Designing a nanobody against a DUF86 domain-containing protein

How does a binder hold on to a patch of helix and loop made mostly of nonpolar residues? Such a surface offers few charged partners, so much depends on matching its shape and on meeting the backbone groups it leaves exposed. That is the problem at this site on a DUF86 domain-containing protein from Gammaproteobacteria, and the binder is a 120-residue nanobody. All structures and outcomes here are computed rather than measured, with each effect reflecting how a computational model rates the predicted interface.

The target sequence: MLTLNLTRAVQLCVDTGAHLVTATLFPPPDTMGQTFDILMEAGIIHADLAGRMKKAVGFRNLAIHNGDAINWSIVYAIAQHHLTDFEDFAKAVVALL

The starting nanobody: QVQLQESGGGLVQPGGSLRLSCTASESDVRVLNMGWYRQISGKERELVARIVMDNGSTDYSDSVKGRFTITRDNTKNTVYLQMNSLKRGDTAVYYCNALIAFRGTLTSIWGQGTQVTVSS

Co-folded model of the target and the binder:
């Protein structure tokens, strides 16, 4: 339950960010993390938020790639350290629009 | 409807200078970044310089670093491109670009283009 919702939250942020990137003149990102670099460089989000989102994506990828088994210690770390990052990203997007 | 008002440009000798300006016409839109792209004859448009309006962060193409400077005036949604030490290879149409947020959309808009010709 928690892991599914957290993975969906990260993916929703990446998908939202990728959509915003299409309005910029930047080339499409090669990685999920590069999406947030582009948003920062385009002036859409602050550098601090971009860094936090990249870290959240890195943790999500690590939690999934450990042999397709969910690493519950990484999921717990994500929930403790990155929950507000998703909220802050959503707020930044809403304030933009 | 947001429009970009460009000025500057013209004919200059190698080693000379020009200053371009670009103003976004609507005061009630949020302009996120502004800058110039150029189209050298026979080539695709390429970034010249871009500035983030909120914090002044800049990005320059390698071909203009040290010679061109972009600055902003946030109170007027205006950017300036100071072009020094101009070379024949800088001859192009220079298009102002702005990324704007307006009524729930994020849109990239273009100016009409300004000819810069570097010739003796």
């Amino acid at each position: 339950m928690l892991t599914l919702n957290l993975t969906r939250a990260v993916q929703l942020c990446v998908d939202t960010g990728a959509h915003l990137v299409t309005a910029t003149l930047f080339p499409p990102p090669d990685t999920m993390g590069q999406t947030f670099d582009i948003l920062m460089e385009a002036g859409i989000i602050h550098a601090d938020l971009a860094g936090r989102m990249k870290k959240a994506v890195g943790f999500r990828n690590l939690a999934i790639h450990n042999g397709d088994a969910i690493n519950w210690s990484i999921v717990y770390a994500i929930a403790q350290h990155h929950l507000t990052d998703f909220e802050d990203f959503a707020k930044a997007v809403v304030a933009l629009l | 409807q947001v429009q970009l008002q460009e000025s500057g440009g013209g004919l200059v000798q190698p080693g000379g200078s020009l200053r371009l300006s670009c103003t976004a016409s609507e005061s009630d839109v949020r302009v996120l970044n502004m800058g110039w792209y150029r189209q050298i004859s026979g080539k695709e448009r390429e970034l010249v310089a871009r500035i983030v309006m909120d914090n002044g962060s800049t990005d320059y193409s390698d071909s203009v670093k040290g010679r061109f400077t972009i600055t902003r005036d946030n109170t007027k949604n205006t950017v300036y491109l100071q072009m020094n030490s101009l070379k024949r290879g800088d001859t192009a149409v220079y298009y102002c670009n702005a990324l704007i947020a307006f009524r729930g959309t994020l849109t990239s808009i273009w100016g009409q283009g300004t000819q810069v010709t570097v010739s003796s």

Residues are numbered sequentially along each chain, not by an antibody scheme. At the start, the nanobody's CDR1 touches target A42 and L96, CDR2 touches F26 and G43, and CDR3 lies against A23, L25, I44 and L96. Substitutions are always in the nanobody, and each design is compared with the current lead, initially the starting sequence.

What does L32→F do in CDR1? The modelled interface improves, and this design becomes the current lead. The leucine touched only target L96, whereas the phenylalanine also covers G43 and I44, plausibly because a broad ring can span this nonpolar patch. CDR3 adjusts too: binder L99 gains contact with target A23 and S108 hydrogen-bonds to its backbone, while L106 leaves I44 and L96.

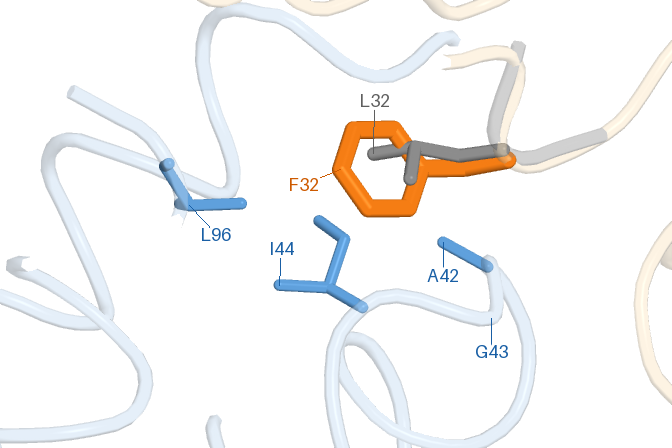
L32→F beside target A42, G43, I44 and L96, with the old side chain in gray, the new one in orange and the target's residues in blue. Here and below, any dashes link polar atoms that lie close in one sampled model; the text counts only contacts that most of the models share.

How does N55→W + S108→T, in CDR2 and CDR3, compare? By the model it is more likely to bind, and both substitutions are carried forward. N55 had no consistent partner, but the tryptophan lies against target G43, I45 and H46. The threonine keeps the serine's hydrogen bond to the A23 backbone, adds one between the two main chains, and touches L25. Either substitution could be responsible, since they arrive together.

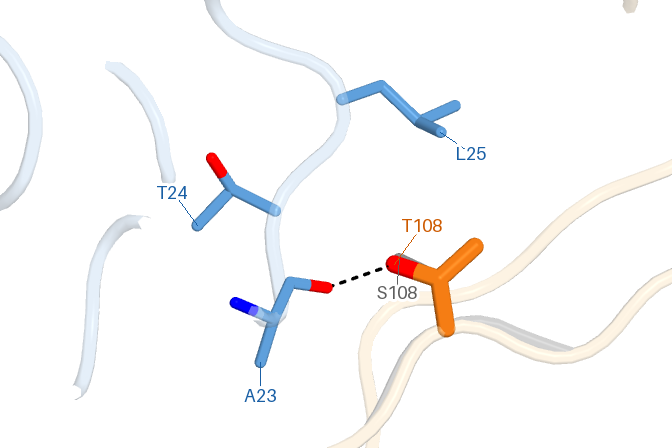
S108→T with target A23, T24 and L25.

What follows from R50→Y in CDR2? The modelled interface is about as good as before, so R50 stays. Both side chains rest against target F26, and the tyrosine adds a hydrogen bond to the backbone of E41. The new bond brings no net gain, and the arginine's charge appears dispensable.

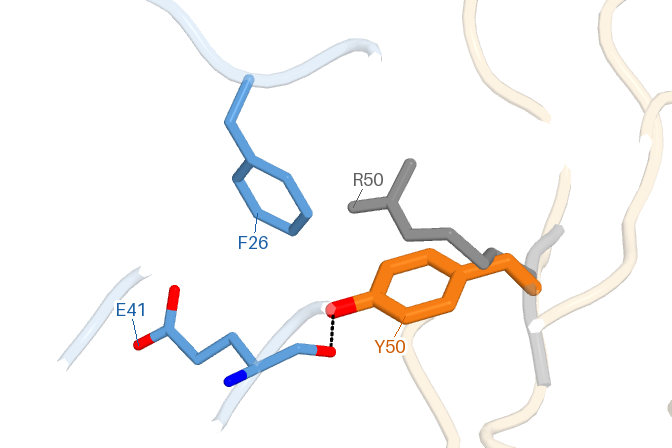
R50→Y with target F26 and E41.

What is the effect of L99→F in CDR3? The modelled interface deteriorates, and the lead keeps its leucine. The ring retains contact with target A23, T24 and I44 and reaches A42 as well, but binder L106 shifts from L20 and A23 to L96. The extra bulk may displace a well-placed neighbor.

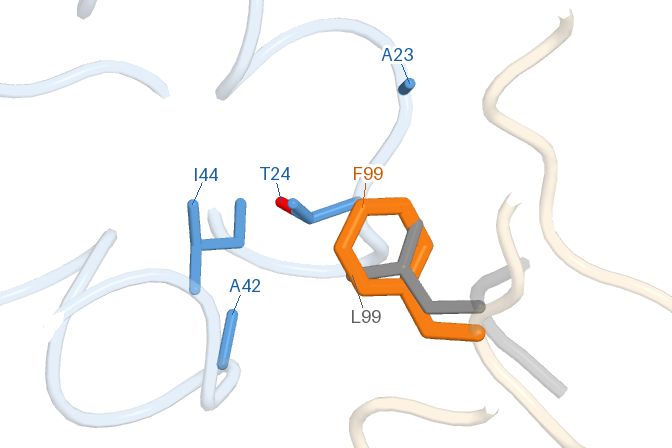
L99→F among target A23, T24, A42 and I44.

How does the nanobody respond to N97→S, at the base of CDR3? It is about as likely to bind, by the model, and the lead is unchanged. The asparagine sits against target L25, which the shorter serine only grazes. That contact seems to contribute little.

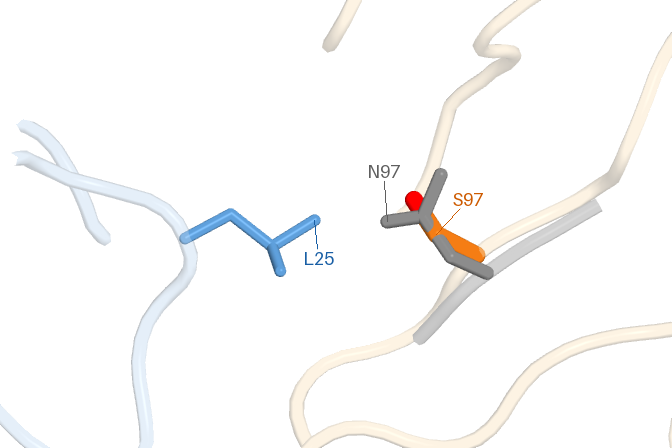
N97→S next to target L25.

And N97→V, at the same position? The modelled interface holds steady, so N97 remains. Valine maintains the contact with target L25. A nonpolar side chain might seem the natural partner for a leucine, yet it brings no advantage here.

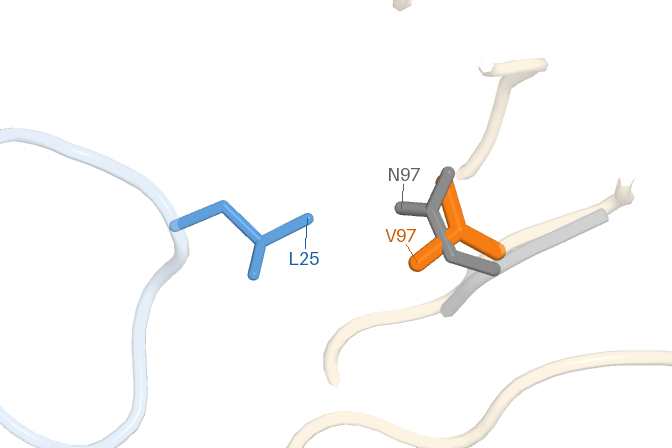
N97→V next to target L25.

What happens with T107→I in CDR3? The model finds binding neither more nor less likely, and the substitution is not kept. Threonine and isoleucine both merely brush target A23, so the added hydrophobic surface probably has little to bury itself against.

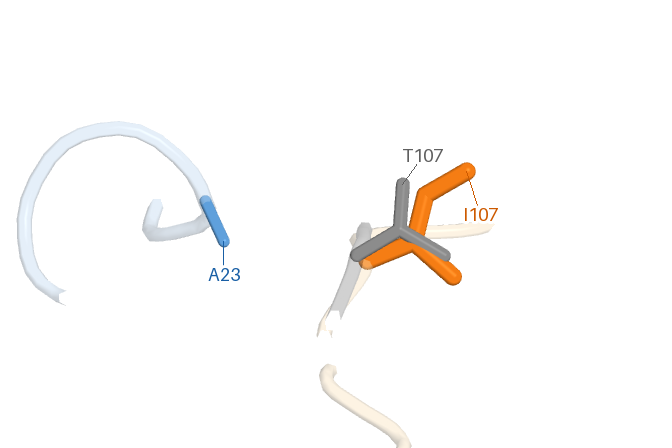
T107→I near target A23.

Where does V52→G in CDR2 leave the design? It is less likely to bind, by the model, and V52 is retained. The valine lies against target G43, while glycine makes no lasting contact. A target glycine has no side chain to offer, so the binder presumably has to supply the volume that closes the gap.

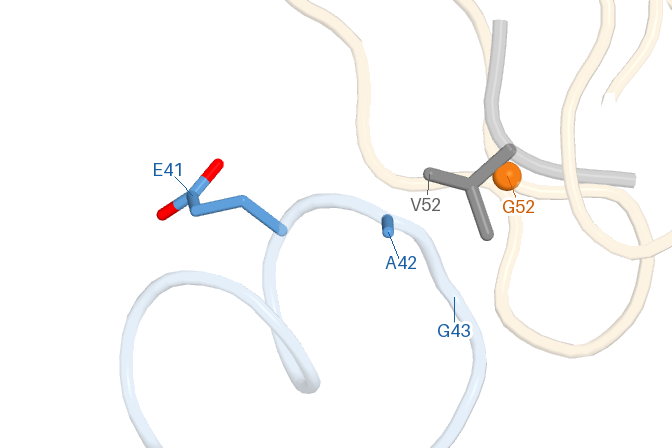
V52→G beside target E41, A42 and G43.

What comes of A101→H in CDR3? The modelled interface improves, making this design the current lead. The alanine had only slight contact with target L96. Histidine settles against that leucine and hydrogen-bonds to the backbone of A95. Backbone carbonyls near the end of a helix often lack partners, which may explain why a ring that can also donate a hydrogen bond suits this spot.

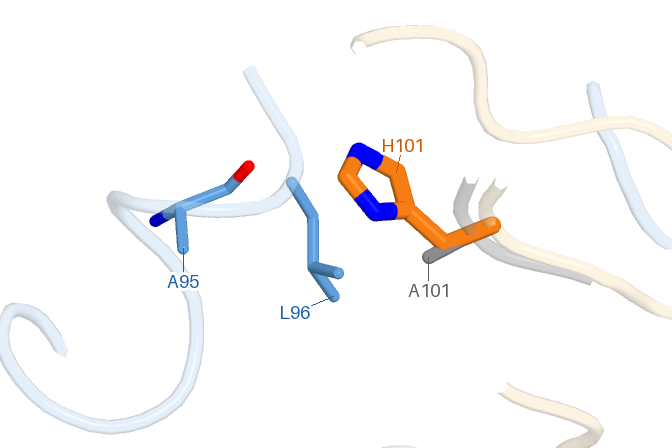
A101→H with target A95 and L96.

How does V52→F fare in CDR2? By the model it is far less likely to bind, and the valine stays. The phenylalanine lies on target E41 and A42 instead of G43, and binder L99 loses T24. Taken with the glycine result, this suggests a space of limited size, which valine fills and a ring overfills.

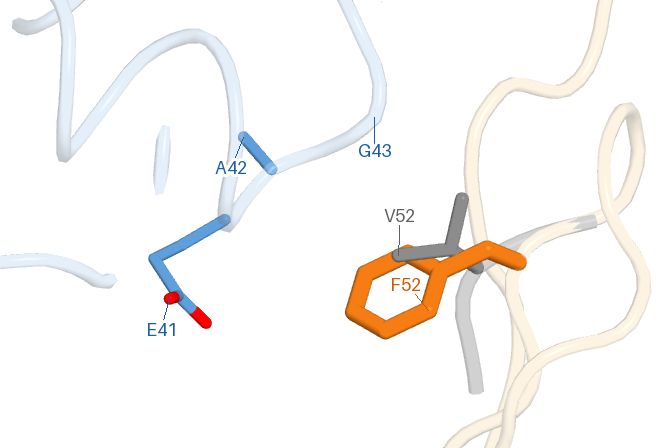
V52→F beside target E41, A42 and G43.

What does N97→D + L99→T do in CDR3? The modelled interface is essentially unchanged, and neither substitution is adopted. The aspartate still touches target L25. The threonine gives up the leucine's contact with I44 and only skims A23 and T24. Position 99 may tolerate shrinking better than growing, although the accompanying aspartate could mask an effect.

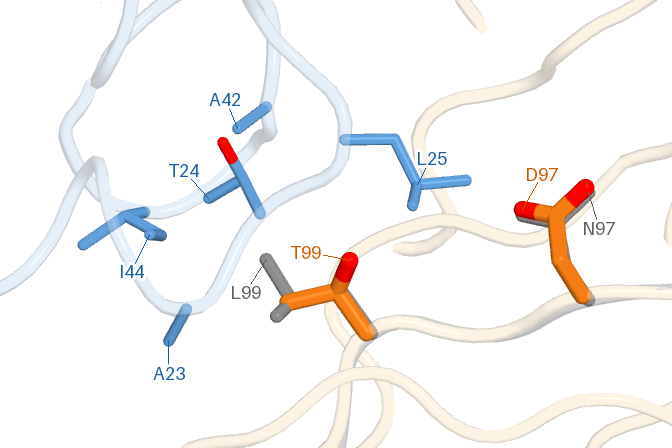
N97→D + L99→T with target A23, T24, L25, A42 and I44.

What about H101→W + T108→I, both in CDR3? The modelled interface deteriorates sharply, so the lead stands. The tryptophan touches target L96 and L97, and its hydrogen bond goes to the backbone of L96 instead of A95. The isoleucine keeps L25 but loses the hydrogen bonding to A23, and binder L99 also parts from A23. Larger side chains may unseat the loop, but this design cannot show which substitution is responsible.

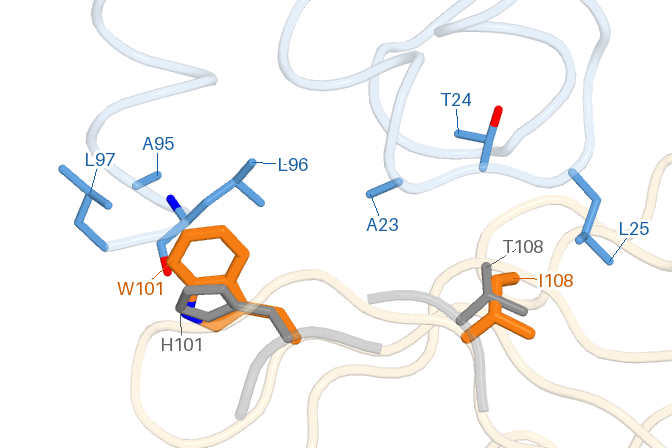
H101→W + T108→I with target A23, T24, L25, A95, L96 and L97.

How does N97→G compare with the current lead? Binding is about equally likely, by the model, and N97 is left in place. Glycine has no stable contact with target L25 or anything else. Together with the serine and valine results, this implies that the side chain here carries little of the interface.

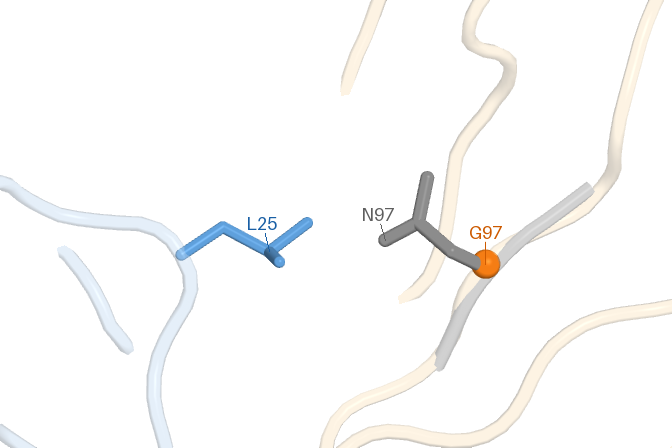
N97→G next to target L25.

What is the result of L106→S in CDR3? This design is less likely to bind, by the model, and is set aside. The leucine rests on target L20 and A23, while serine makes only glancing contact with those residues and L96. A small polar group is probably a poor cover for this nonpolar stretch of helix.

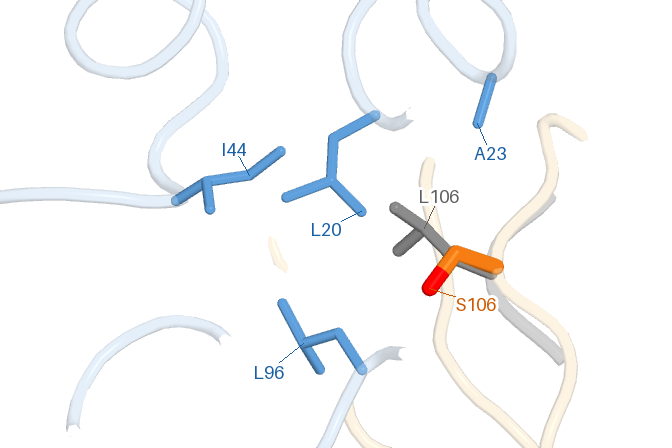
L106→S among target L20, A23, I44 and L96.

What happens when F32→L restores the original CDR1 residue? The modelled interface stays about level, and the lead keeps F32. The leucine touches target I44 but gives up G43 and L96. The contacts do not explain why the ring helped earlier yet is not missed now; perhaps the substitutions added since then compensate.

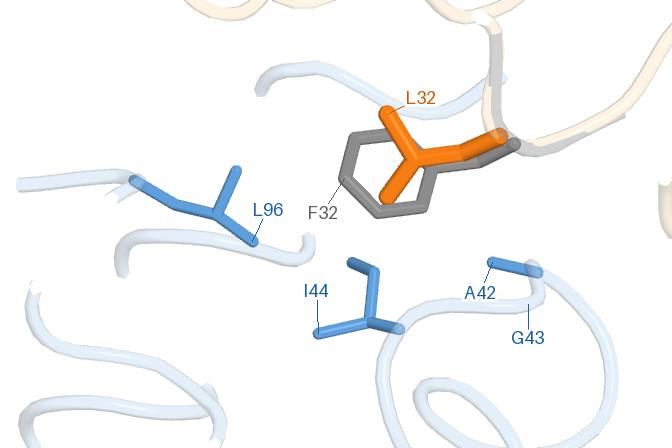
F32→L beside target A42, G43, I44 and L96.

How does T108→V play out in CDR3? The model sees no real change in the likelihood of binding, so T108 stays. Valine has threonine's shape without the hydroxyl: it loses the hydrogen bonding to target A23 and lies against T24 and L25, while binder L99 loses A23. Those bonds thus appear replaceable, so their loss alone is unlikely to explain the outcome of H101→W + T108→I.

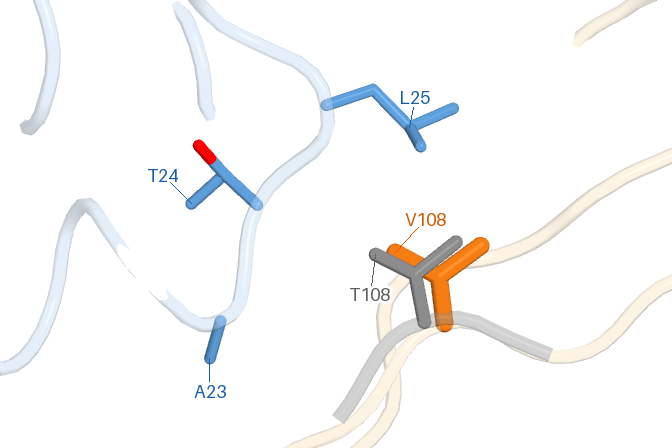
T108→V with target A23, T24 and L25.

What does L106→G do in CDR3? The modelled interface deteriorates greatly, and the leucine is kept. Glycine loses target L20 and barely reaches A23 and L96, and binder L99 loses T24. The cost exceeds that of serine, which fits a need for nonpolar bulk here, though glycine may also loosen the loop.

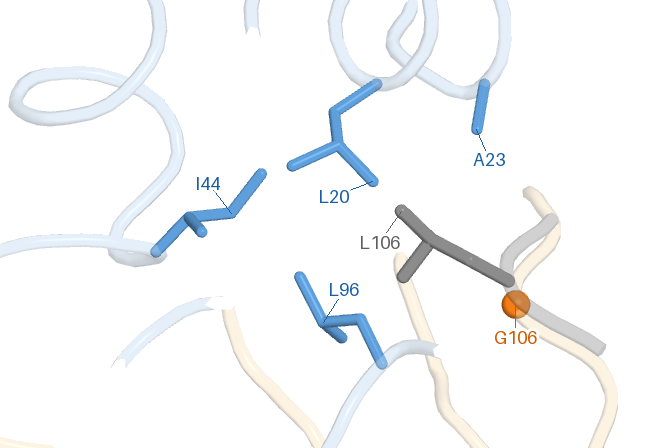
L106→G among target L20, A23, I44 and L96.

How does V52→E + H101→R, in CDR2 and CDR3, turn out? It is much less likely to bind, by the model, and the lead does not change. The model cannot place this nanobody reliably, so there are no new contacts to set against valine's with target G43 or histidine's with A95 and L96. Burying charges against largely nonpolar surface could be costly, but the two effects cannot be separated.

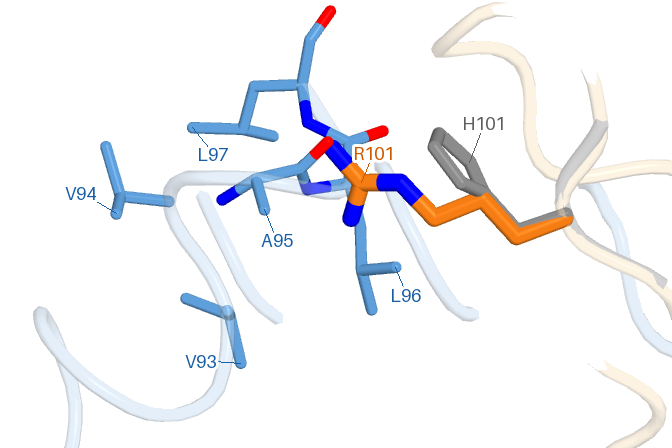
H101→R, with the variant laid onto the earlier design's pose, near target V93, V94, A95, L96 and L97.

The best design overall carries L32→F + N55→W + A101→H + S108→T. By the model it is far more likely to bind than the starting nanobody, and its interface is predicted with confidence.

Its sequence: QVQLQESGGGLVQPGGSLRLSCTASESDVRVFNMGWYRQISGKERELVARIVMDWGSTDYSDSVKGRFTITRDNTKNTVYLQMNSLKRGDTAVYYCNALIHFRGTLTTIWGQGTQVTVSS

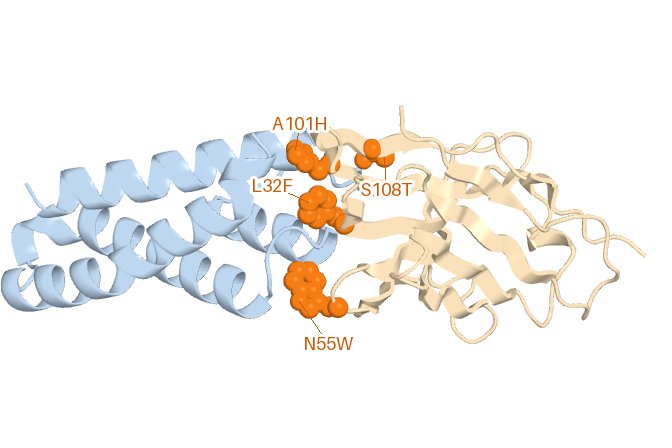
The whole final complex, with the target in pale blue, the nanobody in pale orange and the side chains that differ from the start as orange spheres.

For this target, the predictions favor nonpolar side chains sized to their spaces. The clearest needs are at binder position 52, where a compact valine covers target G43, and at 106, where leucine covers L20 and A23. At 101 they favor histidine, which touches L96 while bonding to the A95 backbone. Phenylalanine at 32 helps in the starting context, though leucine later serves as well. Tryptophan at 55, over G43, I45 and H46, is favored jointly with threonine at 108, where valine also works.

Positions 50, 97 and 107 tolerate the substitutions tried without gaining from them. Binder N33, which bonds to the A42 backbone, and framework Y37 and W110, which lie against L25, are untested. The predictions argue against glycine at 52, serine or glycine at 106, and phenylalanine at 52 or 99. They also disfavor the bulky pair of W101 with I108 and the charged pair of E52 with R101.